Mutating a minibinder against a Chloroflexota protein

The target is a Metanogen output domain-containing protein from a Chloroflexota bacterium.

Target sequence: MAELNIPKVELQEAIQLALATWGQMCDASFQALADRFGAEEAIEILRPHLEKVGEPAPIFAEMMGITGNDATTIASLFCLYEQEVLKVEGKVTEASPDRVVKESYQCPFQSLSPGFCQAFTLVAEGMGKAINPEYKITTTKMMTAGDSHCEWIIEKK

Starting binder: SLELNPAFWFFYFFMLIIILQRIEEGDPQGEKLYKKLMDLKAKFDDFMEKNPDGTAEEFHDSL

Backbone model:
Amino acid sequence: MAELNIPKVELQEAIQLALATWGQMCDASFQALADRFGAEEAIEILRPHLEKVGEPAPIFAEMMGITGNDATTIASLFCLYEQEVLKVEGKVTEASPDRVVKESYQCPFQSLSPGFCQAFTLVAEGMGKAINPEYKITTTKMMTAGDSHCEWIIEKK
Amino acid sequence: SLELNPAFWFFYFFMLIIILQRIEEGDPQGEKLYKKLMDLKAKFDDFMEKNPDGTAEEFHDSL
Repeated sequence: MAELNIPKVELQEAIQLALATWGQMCDASFQALADRFGAEEAIEILRPHLEKVGEPAPIFAEMMGITGNDATTIASLFCLYEQEVLKVEGKVTEASPDRVVKESYQCPFQSLSPGFCQAFTLVAEGMGKAINPEYKITTTKMMTAGDSHCEWIIEKK
Repeated sequence: SLELNPAFWFFYFFMLIIILQRIEEGDPQGEKLYKKLMDLKAKFDDFMEKNPDGTAEEFHDSL
């Protein structure tokens, strides 16, 4: 009887493979939408749906002990996800109740399309609005668009 | 609703990844967070059964 060779994968490798697969499938889906409607329209079609994905953010921030409702609160949740799940290498360069600036120098998605990063920013906007609608989140630099590093800014409107 | 369900699962899996890594690292807060996440999941399932069109804000308020 023939036996299949099914290699073992360690937990951290499995997590990184799942994130890479998820990113590639999301990017391919975005590109299909953008091919039909153009990238700007694809983002606007996605916006209401992806912003809603972020809406439970206050529940999960509270569970993780992230409290308050200013720029540092929102940034702490973003950095928790980036640092502990995505393993992004980065640095907070500015931090105050009204404004946080974060640079990122490596990301598991850095070779995907700029549209992927723009779409993912919509989820981040939904998260931020759910915590406090007085703040906005702007992605100002993207390695996917050819910048040397990524940068986002959370600031009071 | 279908919109709240995928939003909850988005955060659930990310929190589960964080928690499992902390447990593997021997962080004693990992087990406490796991119990909190499982309790939250049970409440979410109950909330959605009773409120299939419920919003994230309504679920949060019910906690």

Every structure and binding effect described here is computed, and none is measured.

Trial 1. Do Ala7→Leu and Met15→Leu, in the binder's first helix, give the target a stronger partner than the starting design?

Result: No, a far weaker one is predicted. Ala7 sits against target Val53 and Pro56, whereas leucine leaves both for Lys52, suggesting a poor fit for the larger side chain. Leu15 keeps methionine's contacts with target Phe60, Met63 and Met64.

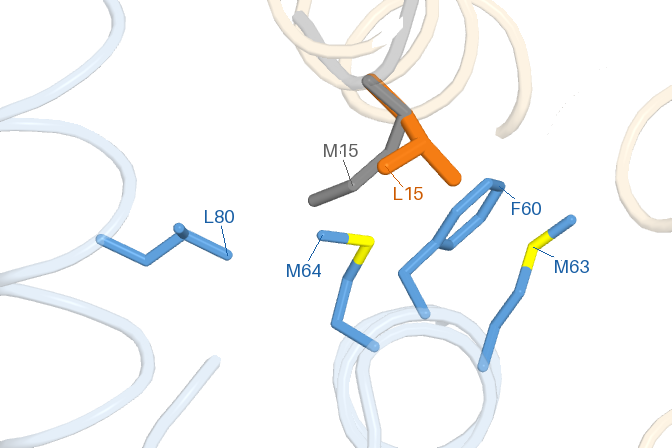
Met15→Leu beside target Phe60, Met63 and Met64, with the old side chain gray, the new one orange and target residues blue. Throughout, dashed lines are the polar contacts of just the one model drawn; the text follows the consensus of the predictions, so the two can differ.

Trial 2. Can the variant with Met15→Trp and Leu37→Tyr out-bind the current lead, still the starting design?

Result: No, it is predicted to fall far short. Trp15 meets the same target residues as methionine, but Tyr37, in the second helix, loses leucine's hold on target Met63. Two bulky rings may be too much for this patch.

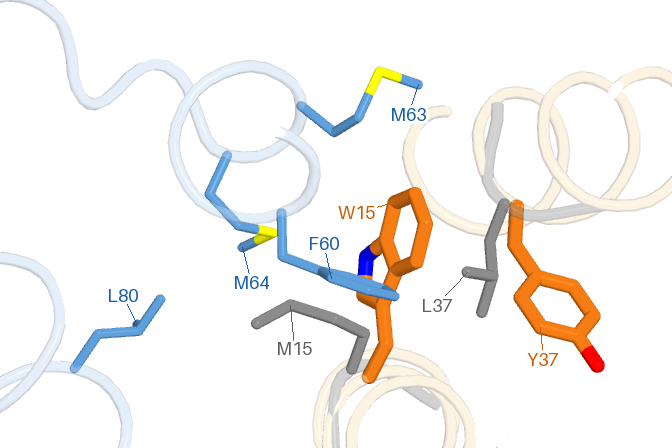
Met15→Trp and Leu37→Tyr near target Phe60, Met63 and Met64.

Trial 3. Are Phe11→Val and Lys36→Ile together an improvement or a regression?

Result: A large regression in predicted binding. Binder Phe11 fills a pocket lined by target Gly54, Pro56, Ala57, Phe60 and Met127. Valine reaches only Phe60, probably leaving a cavity. Ile36 touches target Met63, as lysine does.

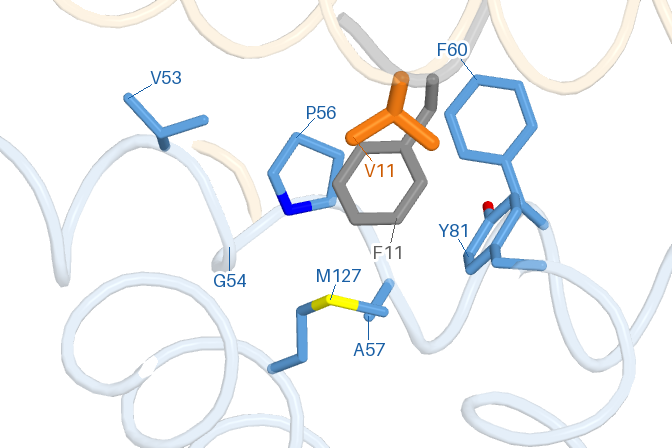
Phe11→Val among target Pro56, Ala57, Phe60 and Met127.

Trial 4. Does the variant with Glu24→Trp and Leu63→Glu bind more tightly than the current lead?

Result: No, much less tightly in the model. Trp24 rests on target Leu11, which glutamate only grazes. At the binder's tail, however, Glu63 gives up leucine's contact with target Ile59, and a charge is likely a poor substitute on that nonpolar surface.

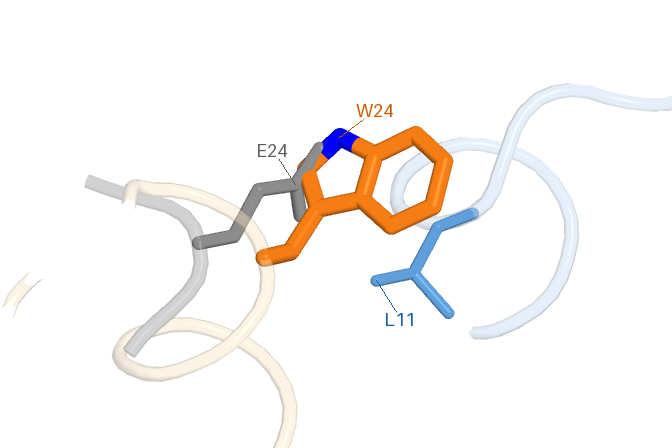
Glu24→Trp beside target Leu11.

Trial 5. Do Phe14→Met and Leu37→Ile give the target a stronger partner?

Result: Yes, a stronger one is predicted, and both mutations enter the current lead. Met14 keeps the ring's contacts with target Tyr81 and Val85, while Ile37 adds target Phe60 to Met63. Binder Phe11 and Ile18 now also reach Tyr81. Flexible methionine may let the helix settle closer, though neither mutation is tested alone.

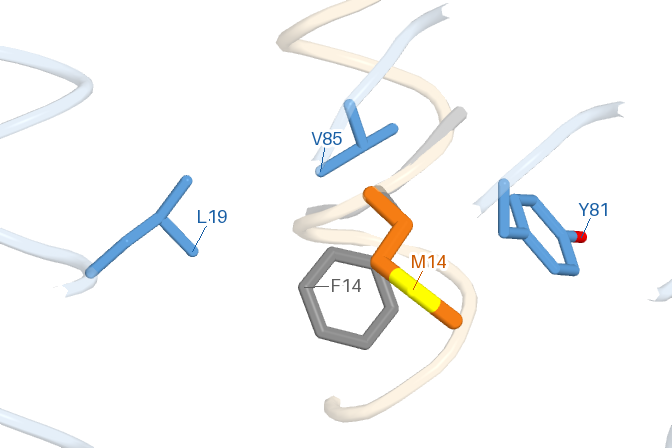
Phe14→Met beside target Tyr81 and Val85.

Trial 6. Can the variant with Ala7→Trp and Phe8→Leu out-bind the current lead?

Result: No, it is predicted to fall far short, with no reliable placement on the target. Tryptophan may crowd target Val53 and Pro56, where alanine fits, and leucine offers target Phe60 less surface than Phe8 does. Both explanations are conjecture.

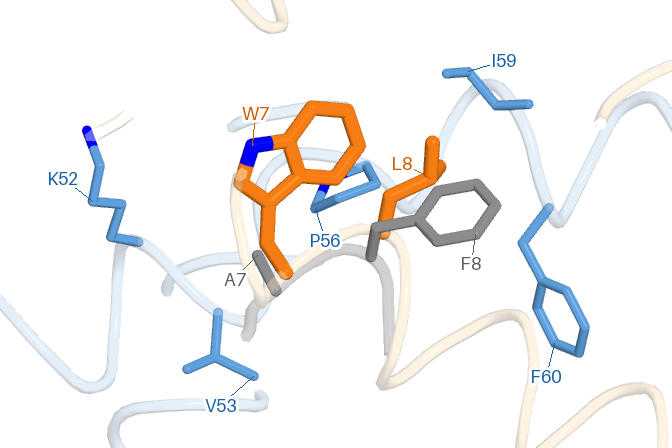
Ala7→Trp and Phe8→Leu near target Val53, Pro56 and Phe60.

Trial 7. Are Phe11→Val and Leu40→Gln an improvement or a regression?

Result: A large predicted regression, and the complex cannot be modelled confidently. Valine again shrinks the side chain in the pocket, while polar glutamine replaces a second-helix leucine that covers target Ile59, Phe60 and Met63. Both plausibly weaken hydrophobic packing.

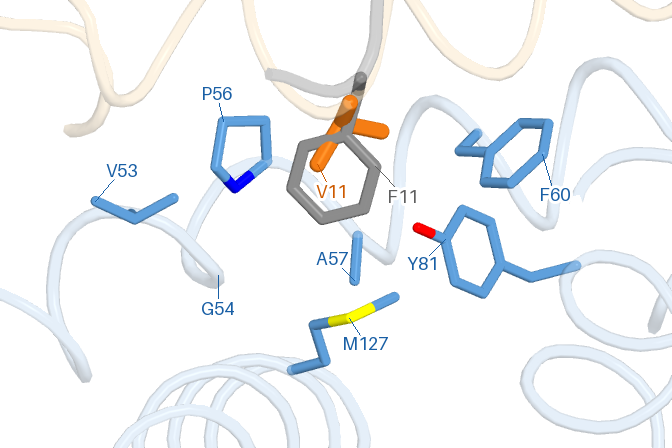
Phe11→Val near target Ala57, Phe60, Tyr81 and Met127.

Trial 8. Does the variant with Phe11→Leu and Leu33→Lys bind more tightly?

Result: No, less tightly by prediction. Binder Leu11 keeps phenylalanine's partners and adds a backbone hydrogen bond with target Tyr81. Lys33 still touches target Met64 and hydrogen-bonds to the backbone of Met63. Nearby, binder Met15 loses target Met63 and Ile37 loses Phe60, so looser packing may outweigh the new bonds.

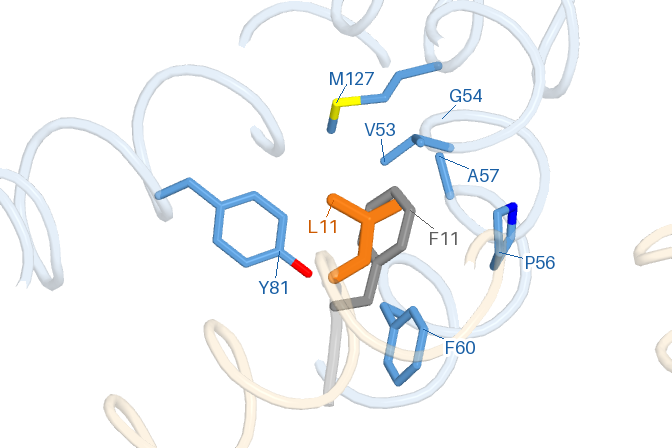
Phe11→Leu among target Pro56, Phe60, Tyr81 and Met127.

Trial 9. Do Ile17→Thr and Ala56→Phe give the target a stronger partner?

Result: No, a weaker one is expected. Thr17 still meets target Ile15 and Val85, but with less nonpolar surface. Phe56, in the third helix, finds only alanine's partners, target Glu55 and Pro56. Binder Phe11 and Ile18 slip off target Tyr81, which may cost more than a new salt bridge from binder Arg22 to target Glu84 repays.

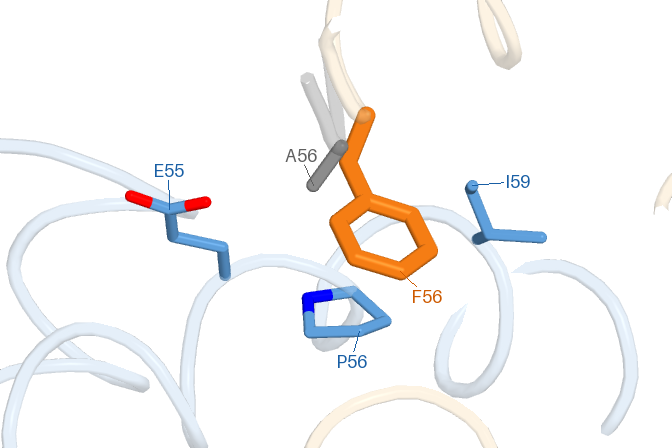
Ala56→Phe beside target Glu55, Pro56 and Ile59.

Trial 10. Can the variant with Leu20→Glu and Gln21→Ser out-bind the current lead?

Result: No, it roughly ties in the prediction and is not carried forward. Serine loses Gln21's hydrogen bonds to target Gln12, Lys87 and the backbone of Glu84. Glu20 lies against target Leu11, which leucine only brushes. Either that compensates, or those bonds contribute little overall.

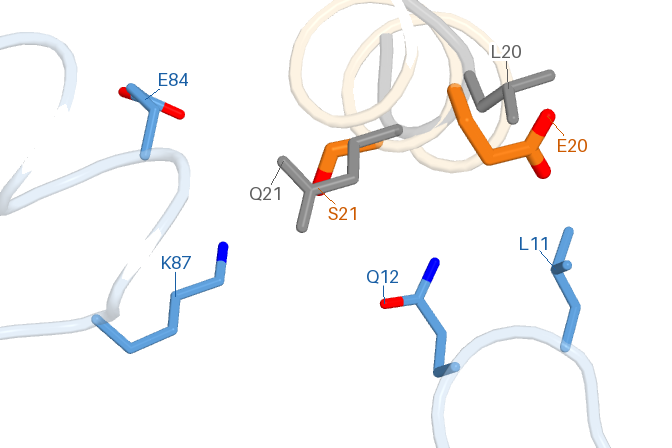
Leu20→Glu and Gln21→Ser near target Leu11, Gln12, Glu84 and Lys87.

Trial 11. Are Ile17→Glu and Lys36→Tyr an improvement or a regression?

Result: A large regression in computed binding. Glu17 keeps target Ile15 and hydrogen-bonds to Gln16, but loses Val85. Tyr36 makes fuller contact with target Met63 than lysine does. A carboxylate beside nonpolar residues is a likely cost, since it must shed water.

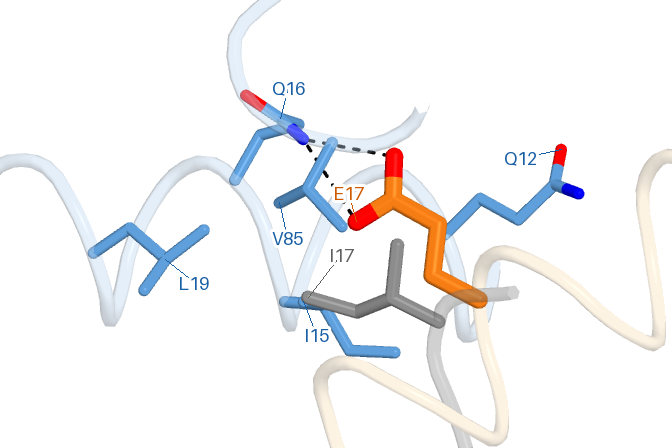
Ile17→Glu near target Ile15, Gln16 and Val85.

Trial 12. Does the variant with Ile18→Leu and Ile37→Val bind more tightly?

Result: No, less tightly in the model. Ile18 touches target Leu80, Tyr81, Glu84 and Val85, while leucine retains only Glu84. The two are the same size, so branching appears to matter. The shorter Val37 keeps target Met63 but loses Phe60.

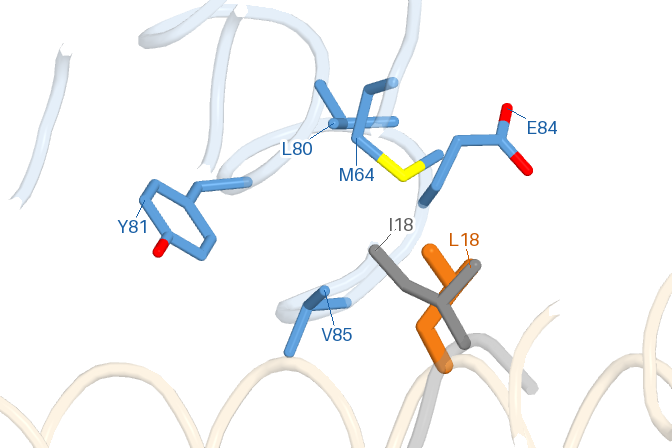
Ile18→Leu near target Leu80, Tyr81, Glu84 and Val85.

Trial 13. Do Gln21→Met and Ala56→Lys give the target a stronger partner?

Result: No, a far weaker one is predicted, with no dependable binding geometry. Methionine cannot reproduce glutamine's hydrogen bonds, but the serine variant loses them and ties, so that loss is an incomplete explanation. A long, charged lysine may fit badly against target Glu55 and Pro56, despite the nearby negative charge.

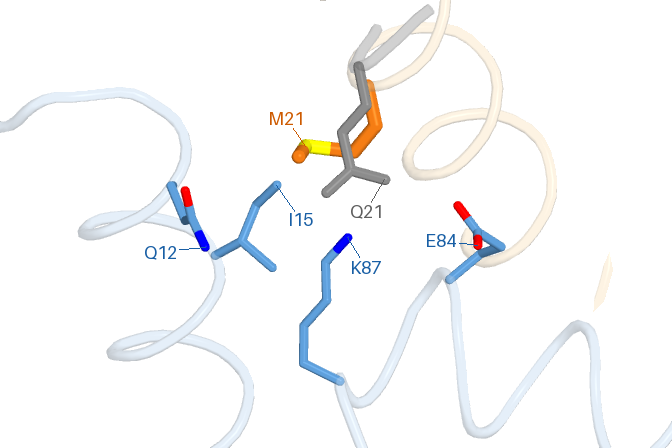
Gln21→Met near target Gln12, Glu84 and Lys87.

Trial 14. Can the variant with Phe11→His and Phe59→Leu out-bind the current lead?

Result: Yes, it is predicted to, and both mutations are carried forward. His11 keeps a flat ring against target Pro56, Ala57, Phe60 and Met127, and adds hydrogen bonds to Tyr81 and the backbone of Val53. It seems to satisfy polar groups within a mostly nonpolar pocket. Leu59 preserves phenylalanine's contact with target Ile59 and may share the credit.

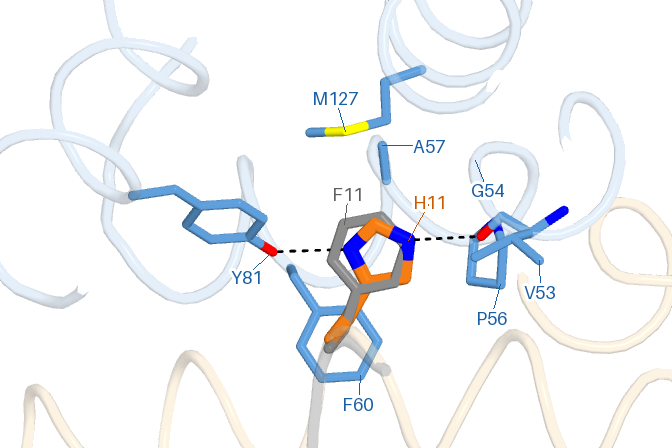
Phe11→His among target Val53, Phe60, Tyr81 and Met127.

Trial 15. Are Leu4→Asn and Ala7→Arg an improvement or a regression?

Result: A predicted regression. Asn4 loses leucine's faint contact with target Pro56. Arg7 keeps alanine's partners, target Val53 and Pro56, but also reaches Lys52, where like charges may repel. Every larger residue tried at position 7 belongs to a variant predicted to be weaker.

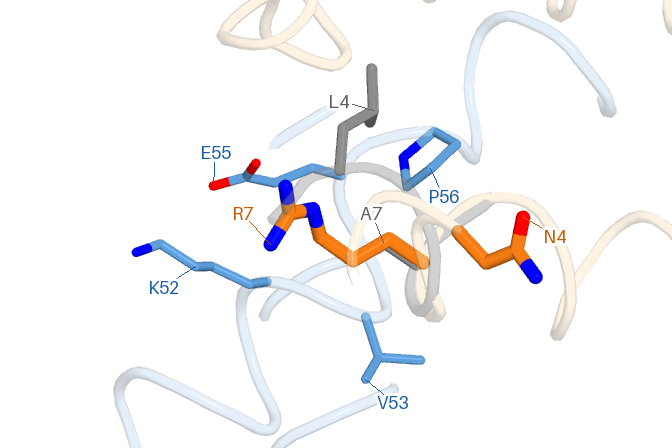
Leu4→Asn and Ala7→Arg near target Lys52, Val53 and Pro56.

Trial 16. Does the variant with Ile37→Met and Leu40→Phe bind more tightly?

Result: No, much less tightly by prediction. Met37 only skims target Met63, on which isoleucine rests. Phe40 keeps target Ile59 but trades Phe60 for Met63, suggesting that its ring cannot sit where leucine does.

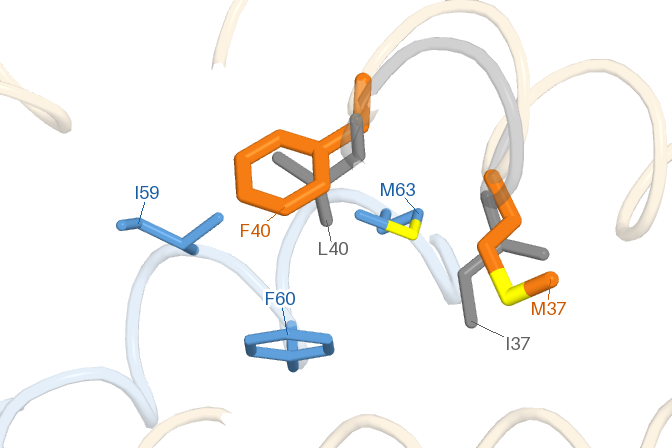
Ile37→Met and Leu40→Phe near target Ile59, Phe60 and Met63.

Trial 17. Do Gln21→Thr and Leu40→Phe give the target a stronger partner?

Result: No, a far weaker one is computed. Of glutamine's hydrogen bonds, Thr21 keeps only that to target Gln12. Phe40 again leaves target Phe60, and binder Met15 loses target Met63 and Leu80. Its presence in both this trial and the previous one makes Phe40 a suspect, though it is never isolated.

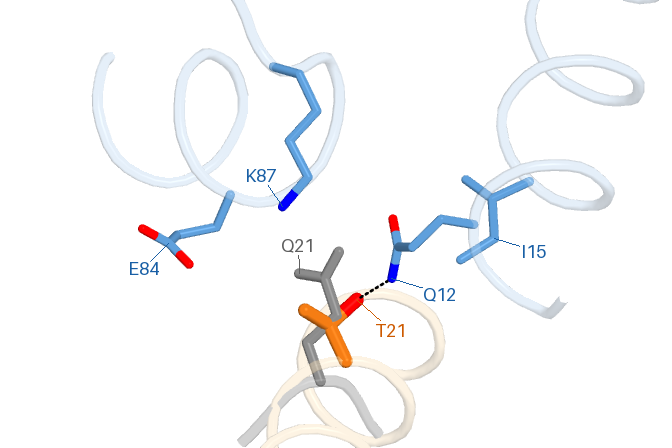
Gln21→Thr near target Gln12, Glu84 and Lys87.

Trial 18. Can the variant with His11→Glu and Leu63→Lys out-bind the current lead?

Result: No, it is predicted to fall far short. Glu11 keeps histidine's packing partners and the bond to target Tyr81, and swaps the backbone bond from target Val53 to Ala57. Burying its charge is probably costly. Lys63 exchanges contact with target Ile59 for a salt bridge to Glu62, which does not rescue the pair.

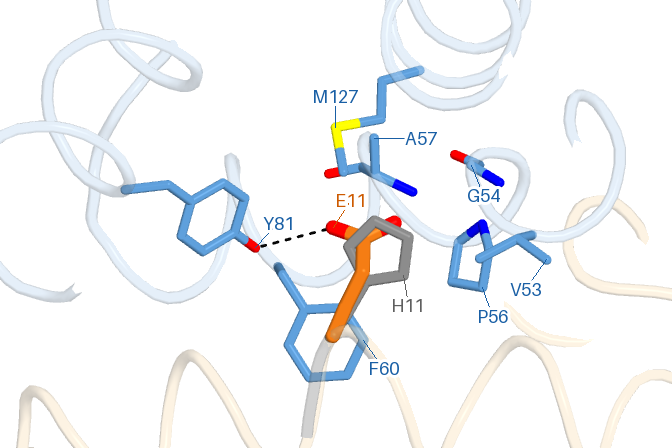
His11→Glu among target Val53, Ala57, Phe60 and Tyr81.

Trial 19. Are Leu33→Val and Leu63→Trp an improvement or a regression?

Result: A large regression in modelled binding. Val33 still touches target Met64, and Trp63 still touches target Ile59. Binder Met15 loses target Leu80, but other contacts appear, so the interface leaves the size of the drop unexplained.

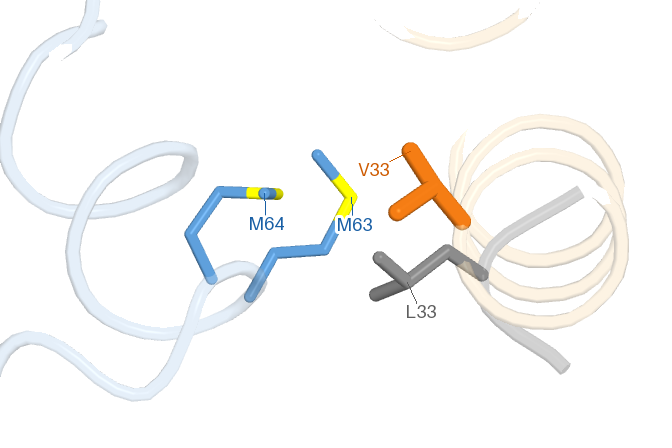
Leu33→Val beside target Met63 and Met64.

The best design overall comes from trial 14. It carries Phe11→His, Phe14→Met, Leu37→Ile and Phe59→Leu, has a confidently modelled interface, and is predicted to bind better than the starting design.

Final binder: SLELNPAFWFHYFMMLIIILQRIEEGDPQGEKLYKKIMDLKAKFDDFMEKNPDGTAEELHDSL

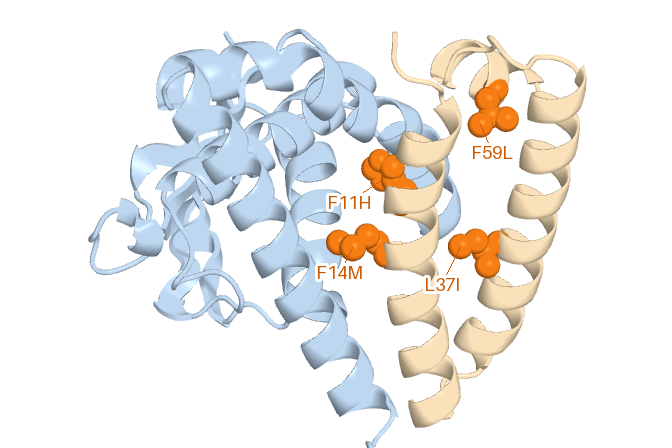
The final complex, with the target pale blue, the binder pale orange and side chains that differ from the start as orange spheres.

What does this target want from a binder? Since mutations come in pairs, each preference is an inference. The predictions favor a mostly hydrophobic first helix with an uncharged, hydrogen-bonding ring at position 11, where histidine reaches target Tyr81 and the backbone of Val53. Around it they favor small Ala7, aromatic Phe8, flexible Met14 and Met15, and branched Ile17 and Ile18, covering the target from Val53 and Phe60 across to Val85. Gln21 supplies polar contacts at the edge, although serine is tolerated alongside Glu20.

Beyond that helix, the predictions favor medium aliphatic side chains: Leu33, Ile37 and Leu40 over target Phe60, Met63 and Met64, and Leu59 and Leu63 against target Ile59, with a small alanine at 56. They disfavor underfilling the pocket at 11, placing charge at 11, 17 or 63, and adding bulk at 7, 15, 37, 40, 56 or 63. A new hydrogen bond or salt bridge seldom appears to repay lost nonpolar packing.